User: The site on the iron transporter FeoA, from Pseudomonadota, mixes exposed nonpolar strand residues with a histidine and several arginines. How can a nanobody cover the greasy parts while accommodating those charges?

Target: MDMSRTVVPALDLVSLPRRQRATVAAIDWTRLAVPEARRLRELGFDEGVAVEVLHRASLGSGPIACRIGRMTVALRRAVAGAVHVAPATAE

Starting nanobody: QVQLQESGGGLVQPGGSLRLSCAASGLTFRIESMGWFRQAPGKEREFVAMIDWSGGSADYADSVKGRFTISRDNGKNTVYLQMDSLKPEDTAVYYCAAIVDRGDQLELLFLEFSWGQGTQVTVSS

The predicted pose of the binder on its target:
């Protein structure tokens, strides 16, 4: 078994519970169009940056409002789904 | 672009109530969500409440849950914040916020997150 290919299911920003503190663990850049990727980089979406979901529709169809670092942004779900997160611990 | 016009701020004694309103206007847009943030002197702007426009579900900061009620009138593109049992620690500039989709932008990286100018709420004896 190739240990370098072990994939642990990770939360993404779409699935992160509201108000759960987390950090950006990885971004799947291959899921993003070039302008989307450029904008995320400009906003400072990078590994280790603090993130928190503030609001989304309970039905899961609307955009996601989140804090990233010191900024508040709204993302389409397709973009948010490319952002993988690690909970800041059960703390 | 979307313009947000707030009203309803003021001075109130502890235990009192205020109702904030915010109307969205401008060129062609579709509201996805609207809500409120606040900023006290020397502090960062913090989330207060936000309501989903189509489904009407709302989220609140823990510090205001049970005391504040957010509501919307989709026909008027207006969001309201009913603030009851006000405390001195609720003193802040309250900012209306909106997440909107203009529909005419083909390369949007994310939805527009627009802010109002703010309205002062002061809770003081």
């Amino acid at each position: 078994m190739d240990m370098s290919r072990t994939v642990v299911p990770a939360l993404d920003l779409v699935s992160l519970p509201r108000r759960q503190r987390a950090t950006v663990a990885a971004i799947d850049w291959t899921r993003l169009a070039v302008p989307e990727a450029r904008r995320l980089r400009e906003l400072g979406f990078d590994e280790g940056v603090a993130v928190e979901v503030l609001h989304r529709a309970s039905l899961g169809s609307g955009p996601i409002a989140c804090r990233i670092g010191r900024m508040t942004v709204a993302l389409r779900r397709a973009v948010a789904g490319a952002v993988h997160v690690a909970p800041a611990t059960a703390e | 672009q979307v313009q947000l016009q707030e009203s309803g701020g003021g001075l109130v004694q502890p235990g009192g109530s205020l109702r904030l309103s915010c109307a969205a206007s401008g060129l062609t847009f579709r509201i996805e969500s609207m809500g409120w943030f606040r900023q006290a002197p020397g502090k960062e702007r913090e989330f207060v409440a936000m309501i989903d426009w189509s489904g009407g579900s709302a989220d609140y900061a823990d510090s205001v849950k049970g005391r504040f009620t957010i509501s919307r009138d989709n026909g008027k593109n207006t969001v309201y914040l009913q603030m009851d049992s006000l405390k001195p620690e609720d003193t802040a500039v309250y900012y209306c916020a909106a997440i909107v989709d203009r529909g005419d932008q083909l390369e949007l990286l994310f939805l527009e997150f627009s802010w109002g100018q703010g309205t002062q709420v002061t809770v003081s004896s």

Reply: Each trial probes that by changing the incumbent, the best design so far. All structures and binding effects here are computed predictions, not measurements. Numbering runs sequentially along each chain, not by an antibody scheme.

User: What does I99->T in the binder's CDR3 do?

Reply: It is predicted to impair binding. Isoleucine rests against the target's P63 and A74, which threonine only grazes. This nonpolar patch probably suits the larger, greasier side chain.

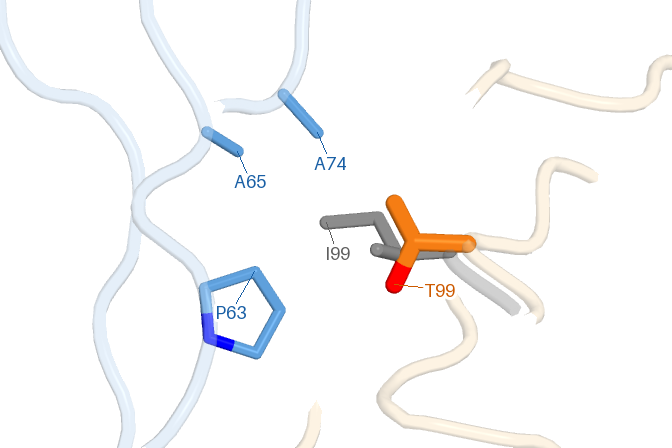
I99->T beside target P63, A65 and A74, with the old side chain gray, the new orange and target residues blue. These views use one predicted model apiece and draw its polar contacts as dashes; the text goes by what most predictions agree on, which may be fewer bonds.

User: And I51->V in CDR2?

Reply: The change is predicted to be neutral. Either residue only brushes the target's H55, so the missing methyl group seems unimportant.

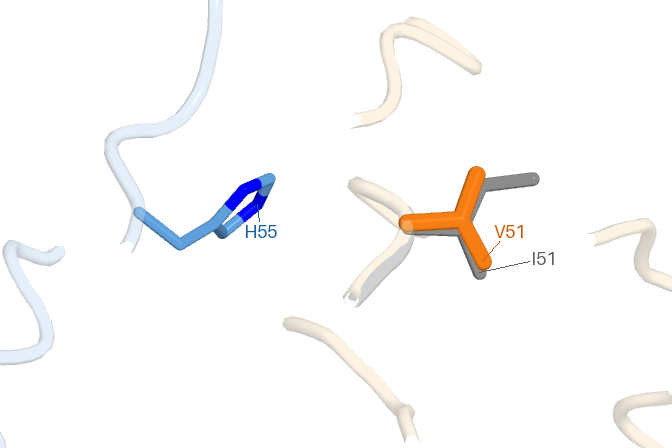
I51->V near target H55.

User: What about M50->H, next door?

Reply: This is predicted to destabilize the complex. Histidine keeps methionine's contact with target H55 and adds a hydrogen bond, but binder S33 loses its own bond to H55, and binder F37 leaves target T72. A rigid ring may fit less easily than a flexible chain.

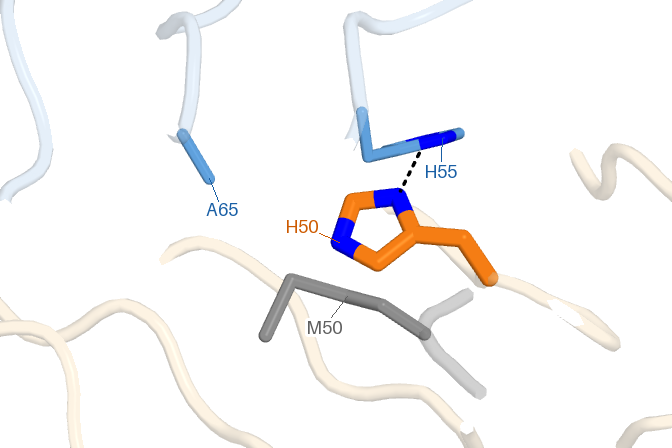
M50->H with target H55 and A65.

User: How do G103->S and L109->N fare together in CDR3?

Reply: They are predicted to improve binding, and the pair becomes the incumbent. Position 103 has no lasting target contact either way. L109 lies against target E36, R39 and L40, whereas N109 hydrogen-bonds to E36, touches V79 and makes a backbone hydrogen bond with R76. An amide plausibly suits this charged edge, though neither change is tested alone.

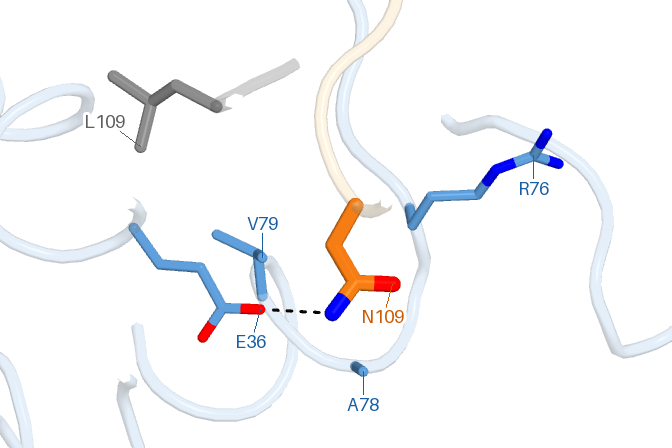
L109->N with target E36, R76, A78 and V79, the old binder laid onto the new pose.

User: Next, S54->E in CDR2 with F110->P in CDR3?

Reply: Binding is predicted to be essentially unchanged. Position 54 stays at the fringe of target L59. F110 nestles among target E36, R39, L40, L43, L75 and V79, while proline keeps only R39. The contacts don't explain why that loss is tolerated.

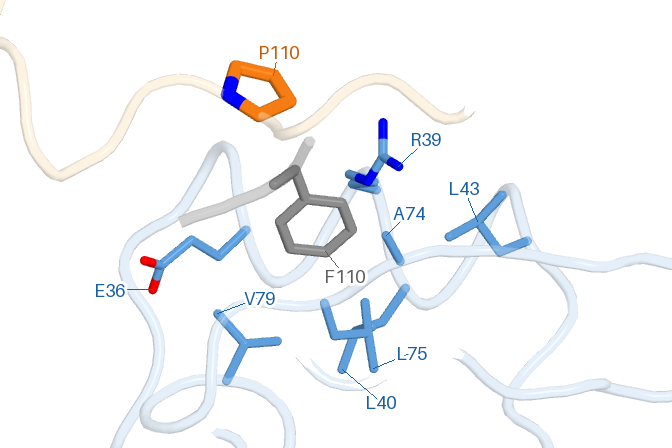
F110->P with target E36, R39, L40, L43, A74, L75 and V79.

User: And F110->Y?

Reply: Tyrosine is predicted to be neutral. It too retains only target R39, while binder I99 gains target A65 and binder L111 gains target L75, perhaps in compensation.

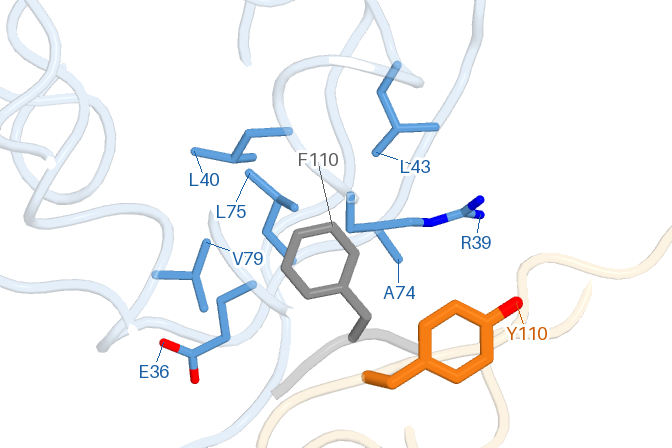
F110->Y with target E36, R39, L40, L43, A74, L75 and V79.

User: What happens with R30->S and S33->E in CDR1?

Reply: Together they are predicted to be neutral, so neither is kept. S30 removes a positive charge near target R76, and E33 hydrogen-bonds to target H55, which S33 only skims. Lost packing against target L54, P63 and T72 may offset those gains.

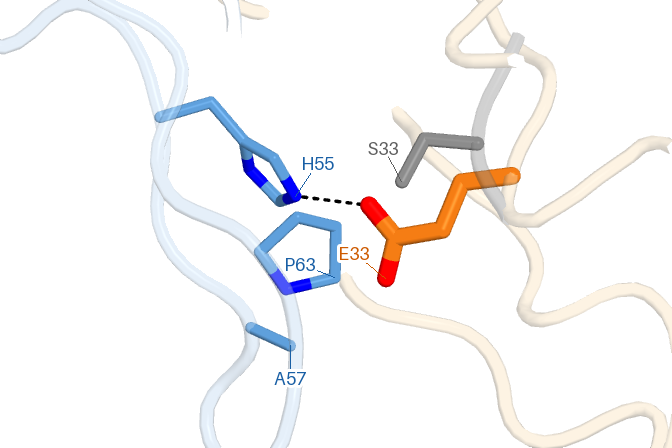
S33->E with target H55, A57 and P63.

User: How about I99->N with F110->L?

Reply: The pair is predicted to be strongly deleterious. N99 hardly reaches target P63 and A74, and L110 has no persistent contact. Since other replacements at 110 are tolerated and T99 is not, the polar residue at 99 is the likelier cause, though it isn't isolated.

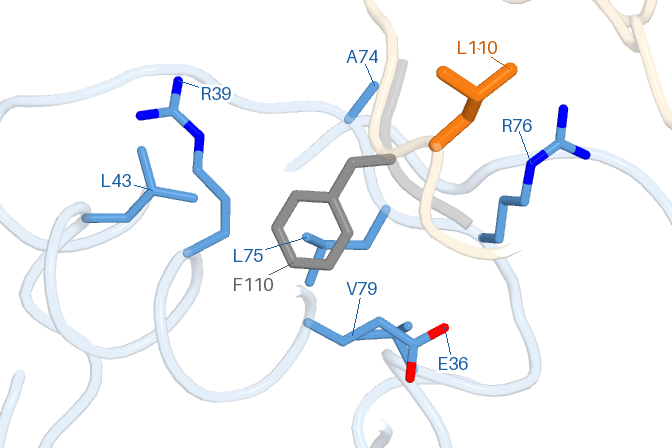
F110->L with target E36, R39, L43, A74, L75, R76 and V79.

User: What does L106->G in CDR3 do?

Reply: No real effect on binding is predicted. Neither residue holds a target contact, although binder N109 loses its hydrogen bonds to target E36 and R76.

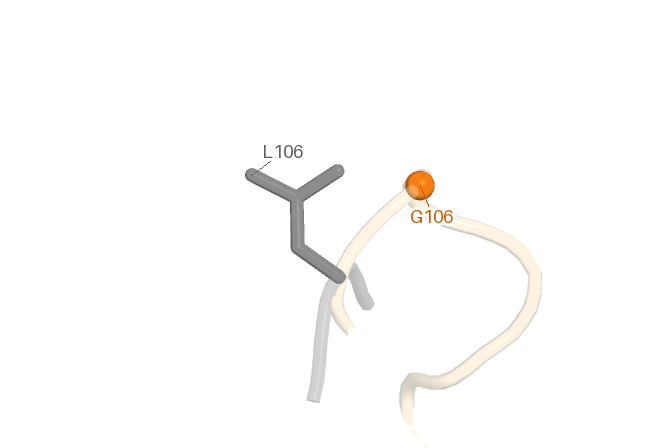
L106->G, with no target residue close enough to draw.

User: And F110->P by itself?

Reply: It is predicted to be neutral. Proline again keeps only target R39, which suggests that phenylalanine's broad packing is dispensable.

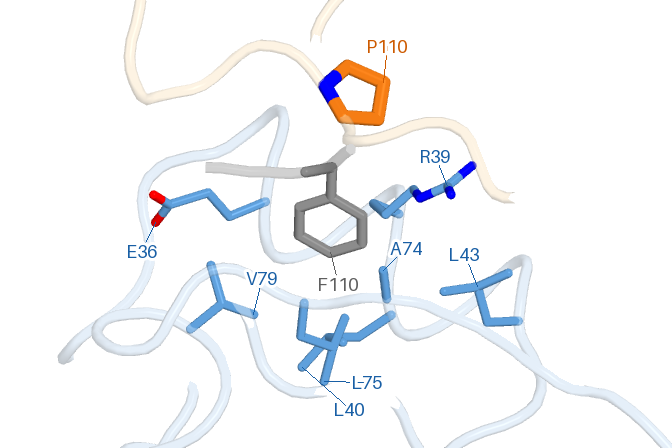
F110->P alone, with target E36, R39, L40, L43, A74, L75 and V79.

User: What about D59->L in CDR2 with F113->N in CDR3?

Reply: These are predicted to destabilize the complex severely, and no reliable pose emerges. In the incumbent, D59 forms a salt bridge with target R18 and a hydrogen bond with H55, while F113 covers target T72, V73 and A74. Leucine cannot make those polar bonds and asparagine offers little nonpolar surface, so either could be responsible.

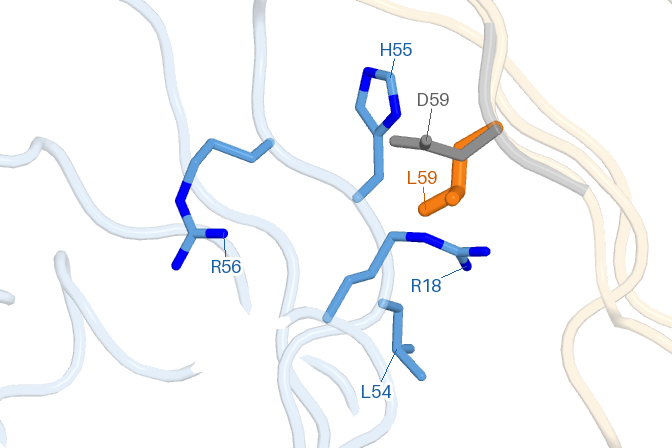
D59->L with target R18, L54, H55 and R56, the variant laid onto the earlier pose.

User: How does F110->R fare?

Reply: Arginine is predicted to improve binding and joins the incumbent. It gives up phenylalanine's nonpolar contacts and sits near the like-charged target R39, so its own contacts don't explain the gain. Binder F47 now meets target H55 and binder L111 meets target L75, though the latter also occurs in neutral variants.

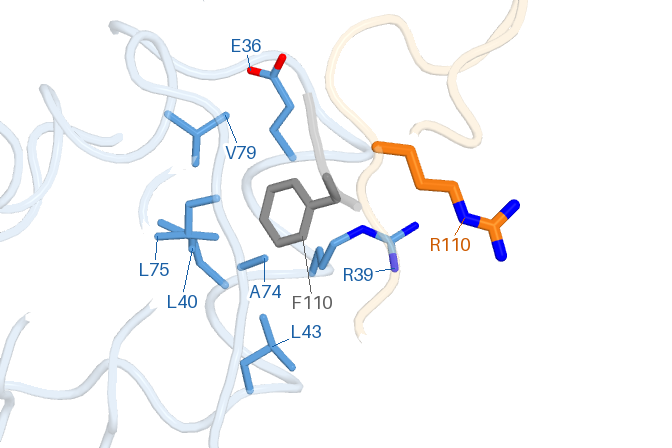
F110->R with target E36, R39, L40, L43, A74, L75 and V79.

User: And M50->Y?

Reply: Binding is predicted to be impaired. Tyrosine still touches target H55, but the pose shifts, and framework F37 and F47 lose target T72 and L54, respectively. As with histidine, a ring seems to fit poorly here.

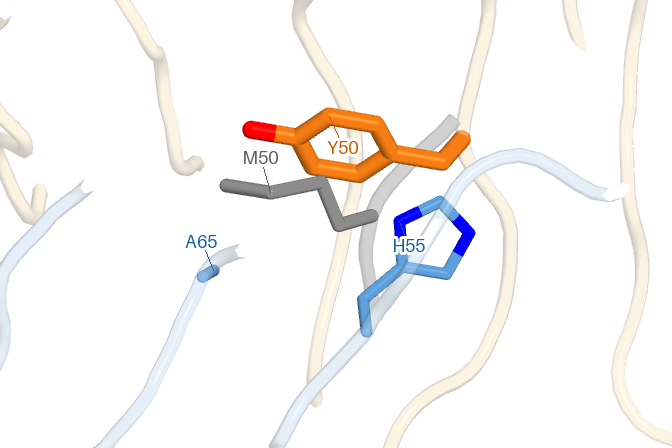
M50->Y with target H55 and A65.

User: What comes of I99->F with L111->I, both in CDR3?

Reply: A large destabilization of the complex is predicted. F99 extends beyond target P63 and A74 to A57, I64 and A65, while I111 loses target L75 and gains a backbone hydrogen bond to R39. The pose moves, and framework contacts with target L54 and T72 disappear. Extra bulk at 99 or altered branching at 111 may displace the binder.

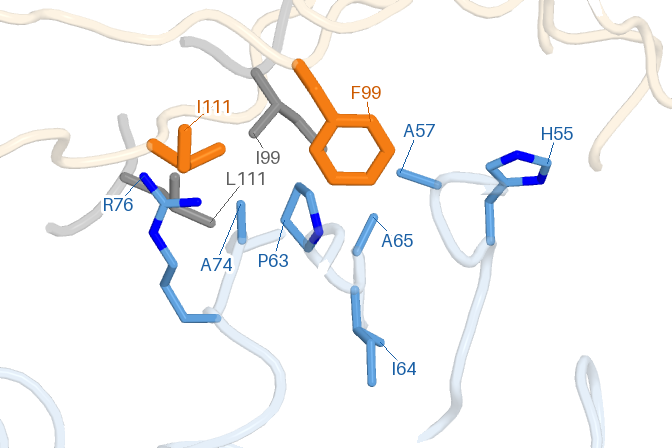
I99->F and L111->I with target H55, A57, P63, I64, A65, A74 and R76.

User: And D59->K with I99->M?

Reply: This combination is predicted to be deleterious. K59 hydrogen-bonds to the backbone of target R56 but forfeits the R18 salt bridge and the H55 hydrogen bond. M99 keeps target P63 and A74 and adds A65. Charge reversal is the more obvious suspect, but methionine may contribute.

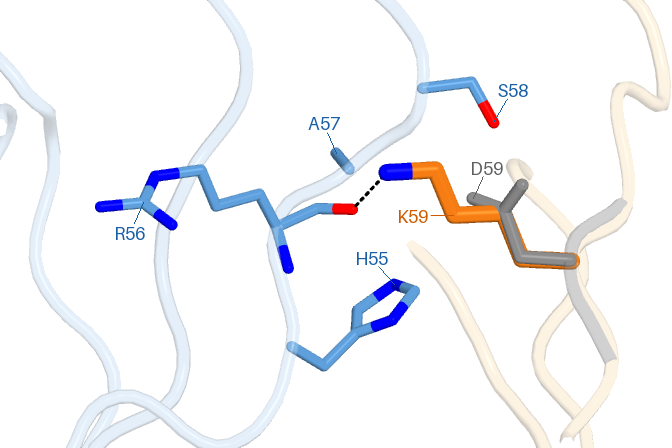
D59->K with target H55, R56, A57 and S58, the old binder laid onto the new pose.

User: What does S57->I in CDR2 do?

Reply: It is predicted to impair binding. Serine hydrogen-bonds to target S58, whereas isoleucine has no hydroxyl and merely brushes target H55. A small polar residue appears to suit this loop.

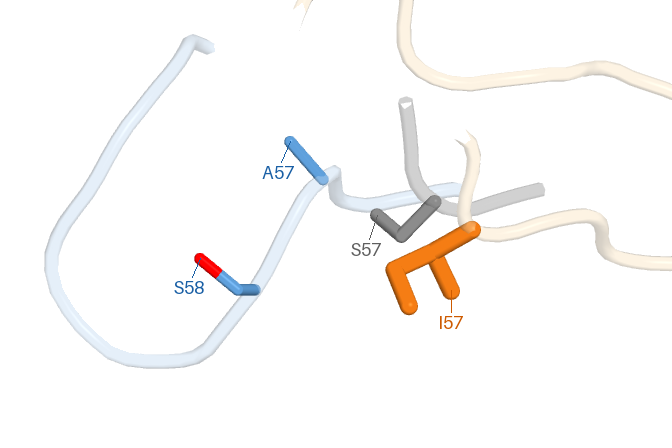
S57->I with target A57 and S58.

User: How about E107->W in CDR3?

Reply: Tryptophan is predicted to be deleterious. Glutamate lies against target P35, and the larger ring finds no stable contact. Removing an acid near target R39 may also cost something.

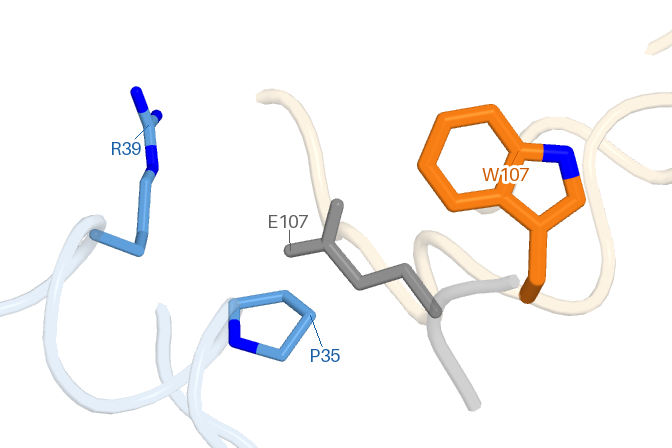
E107->W with target P35 and R39.

User: And S33->E by itself?

Reply: It is predicted to stabilize the complex and is kept. Where serine scarcely reaches, glutamate hydrogen-bonds to target H55 and lies against it and A57. Binder E44 and R45 also engage target R67, and binder D62 forms a salt bridge with target R18. The earlier neutral trial included R30->S and lacked R110, so the benefit may depend on context.

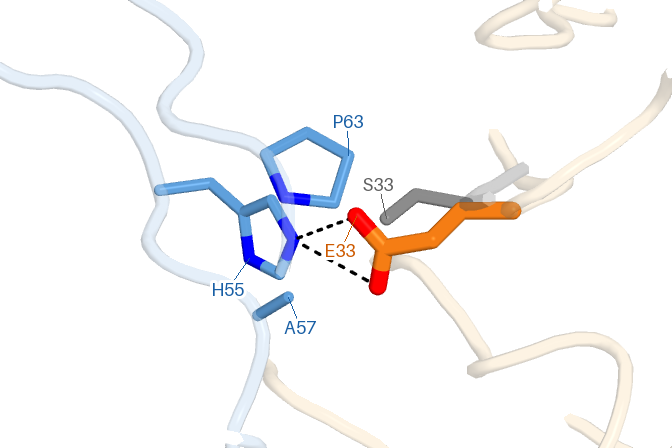
S33->E alone, with target H55, A57 and P63.

User: Which design is best overall?

Reply: The one carrying S33->E, G103->S, L109->N and F110->R. It is predicted to bind far better than the start, with a confidently modelled interface.

Final nanobody: QVQLQESGGGLVQPGGSLRLSCAASGLTFRIEEMGWFRQAPGKEREFVAMIDWSGGSADYADSVKGRFTISRDNGKNTVYLQMDSLKPEDTAVYYCAAIVDRSDQLELNRLEFSWGQGTQVTVSS

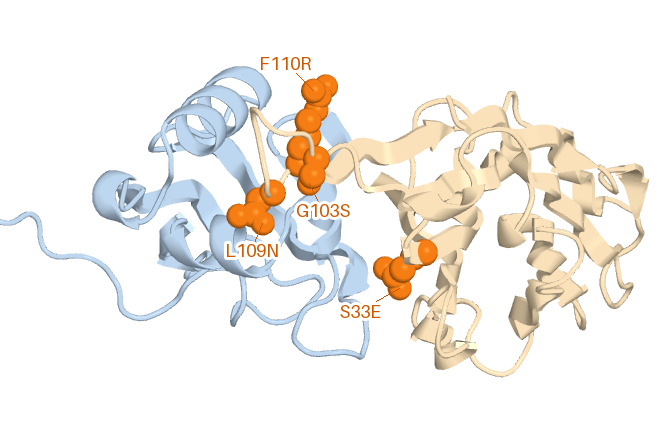
The final complex, with the target pale blue, the binder pale orange and side chains that differ from the start as orange spheres.

User: So what does this target want from a binder?

Reply: The predictions favor a nonpolar center with a polar, largely acidic rim. Binder I99, L111 and F113 cover the target surface around P63 and T72 to L75, supported by framework F37 and W115. Target H55 is best met by flexible M50 and acidic E33 and D59, with small polar S57 bonding to target S58.

Around the rim, the final model pairs target R18 with binder D59 and D62, target R76 with E32 and D101, target R67 with E44, and target R39 with E107, although most of these pairs are not tested individually. Polar N109 appears to suit target E36. Position 110 tolerates varied side chains and does best with arginine, for unclear reasons.

The predictions argue against rings at 50, threonine at 99, isoleucine at 57 and tryptophan at 107. Less certainly, since the evidence comes from paired changes, they also disfavor losing the acid at 59, placing asparagine or phenylalanine at 99, and replacing L111 or F113.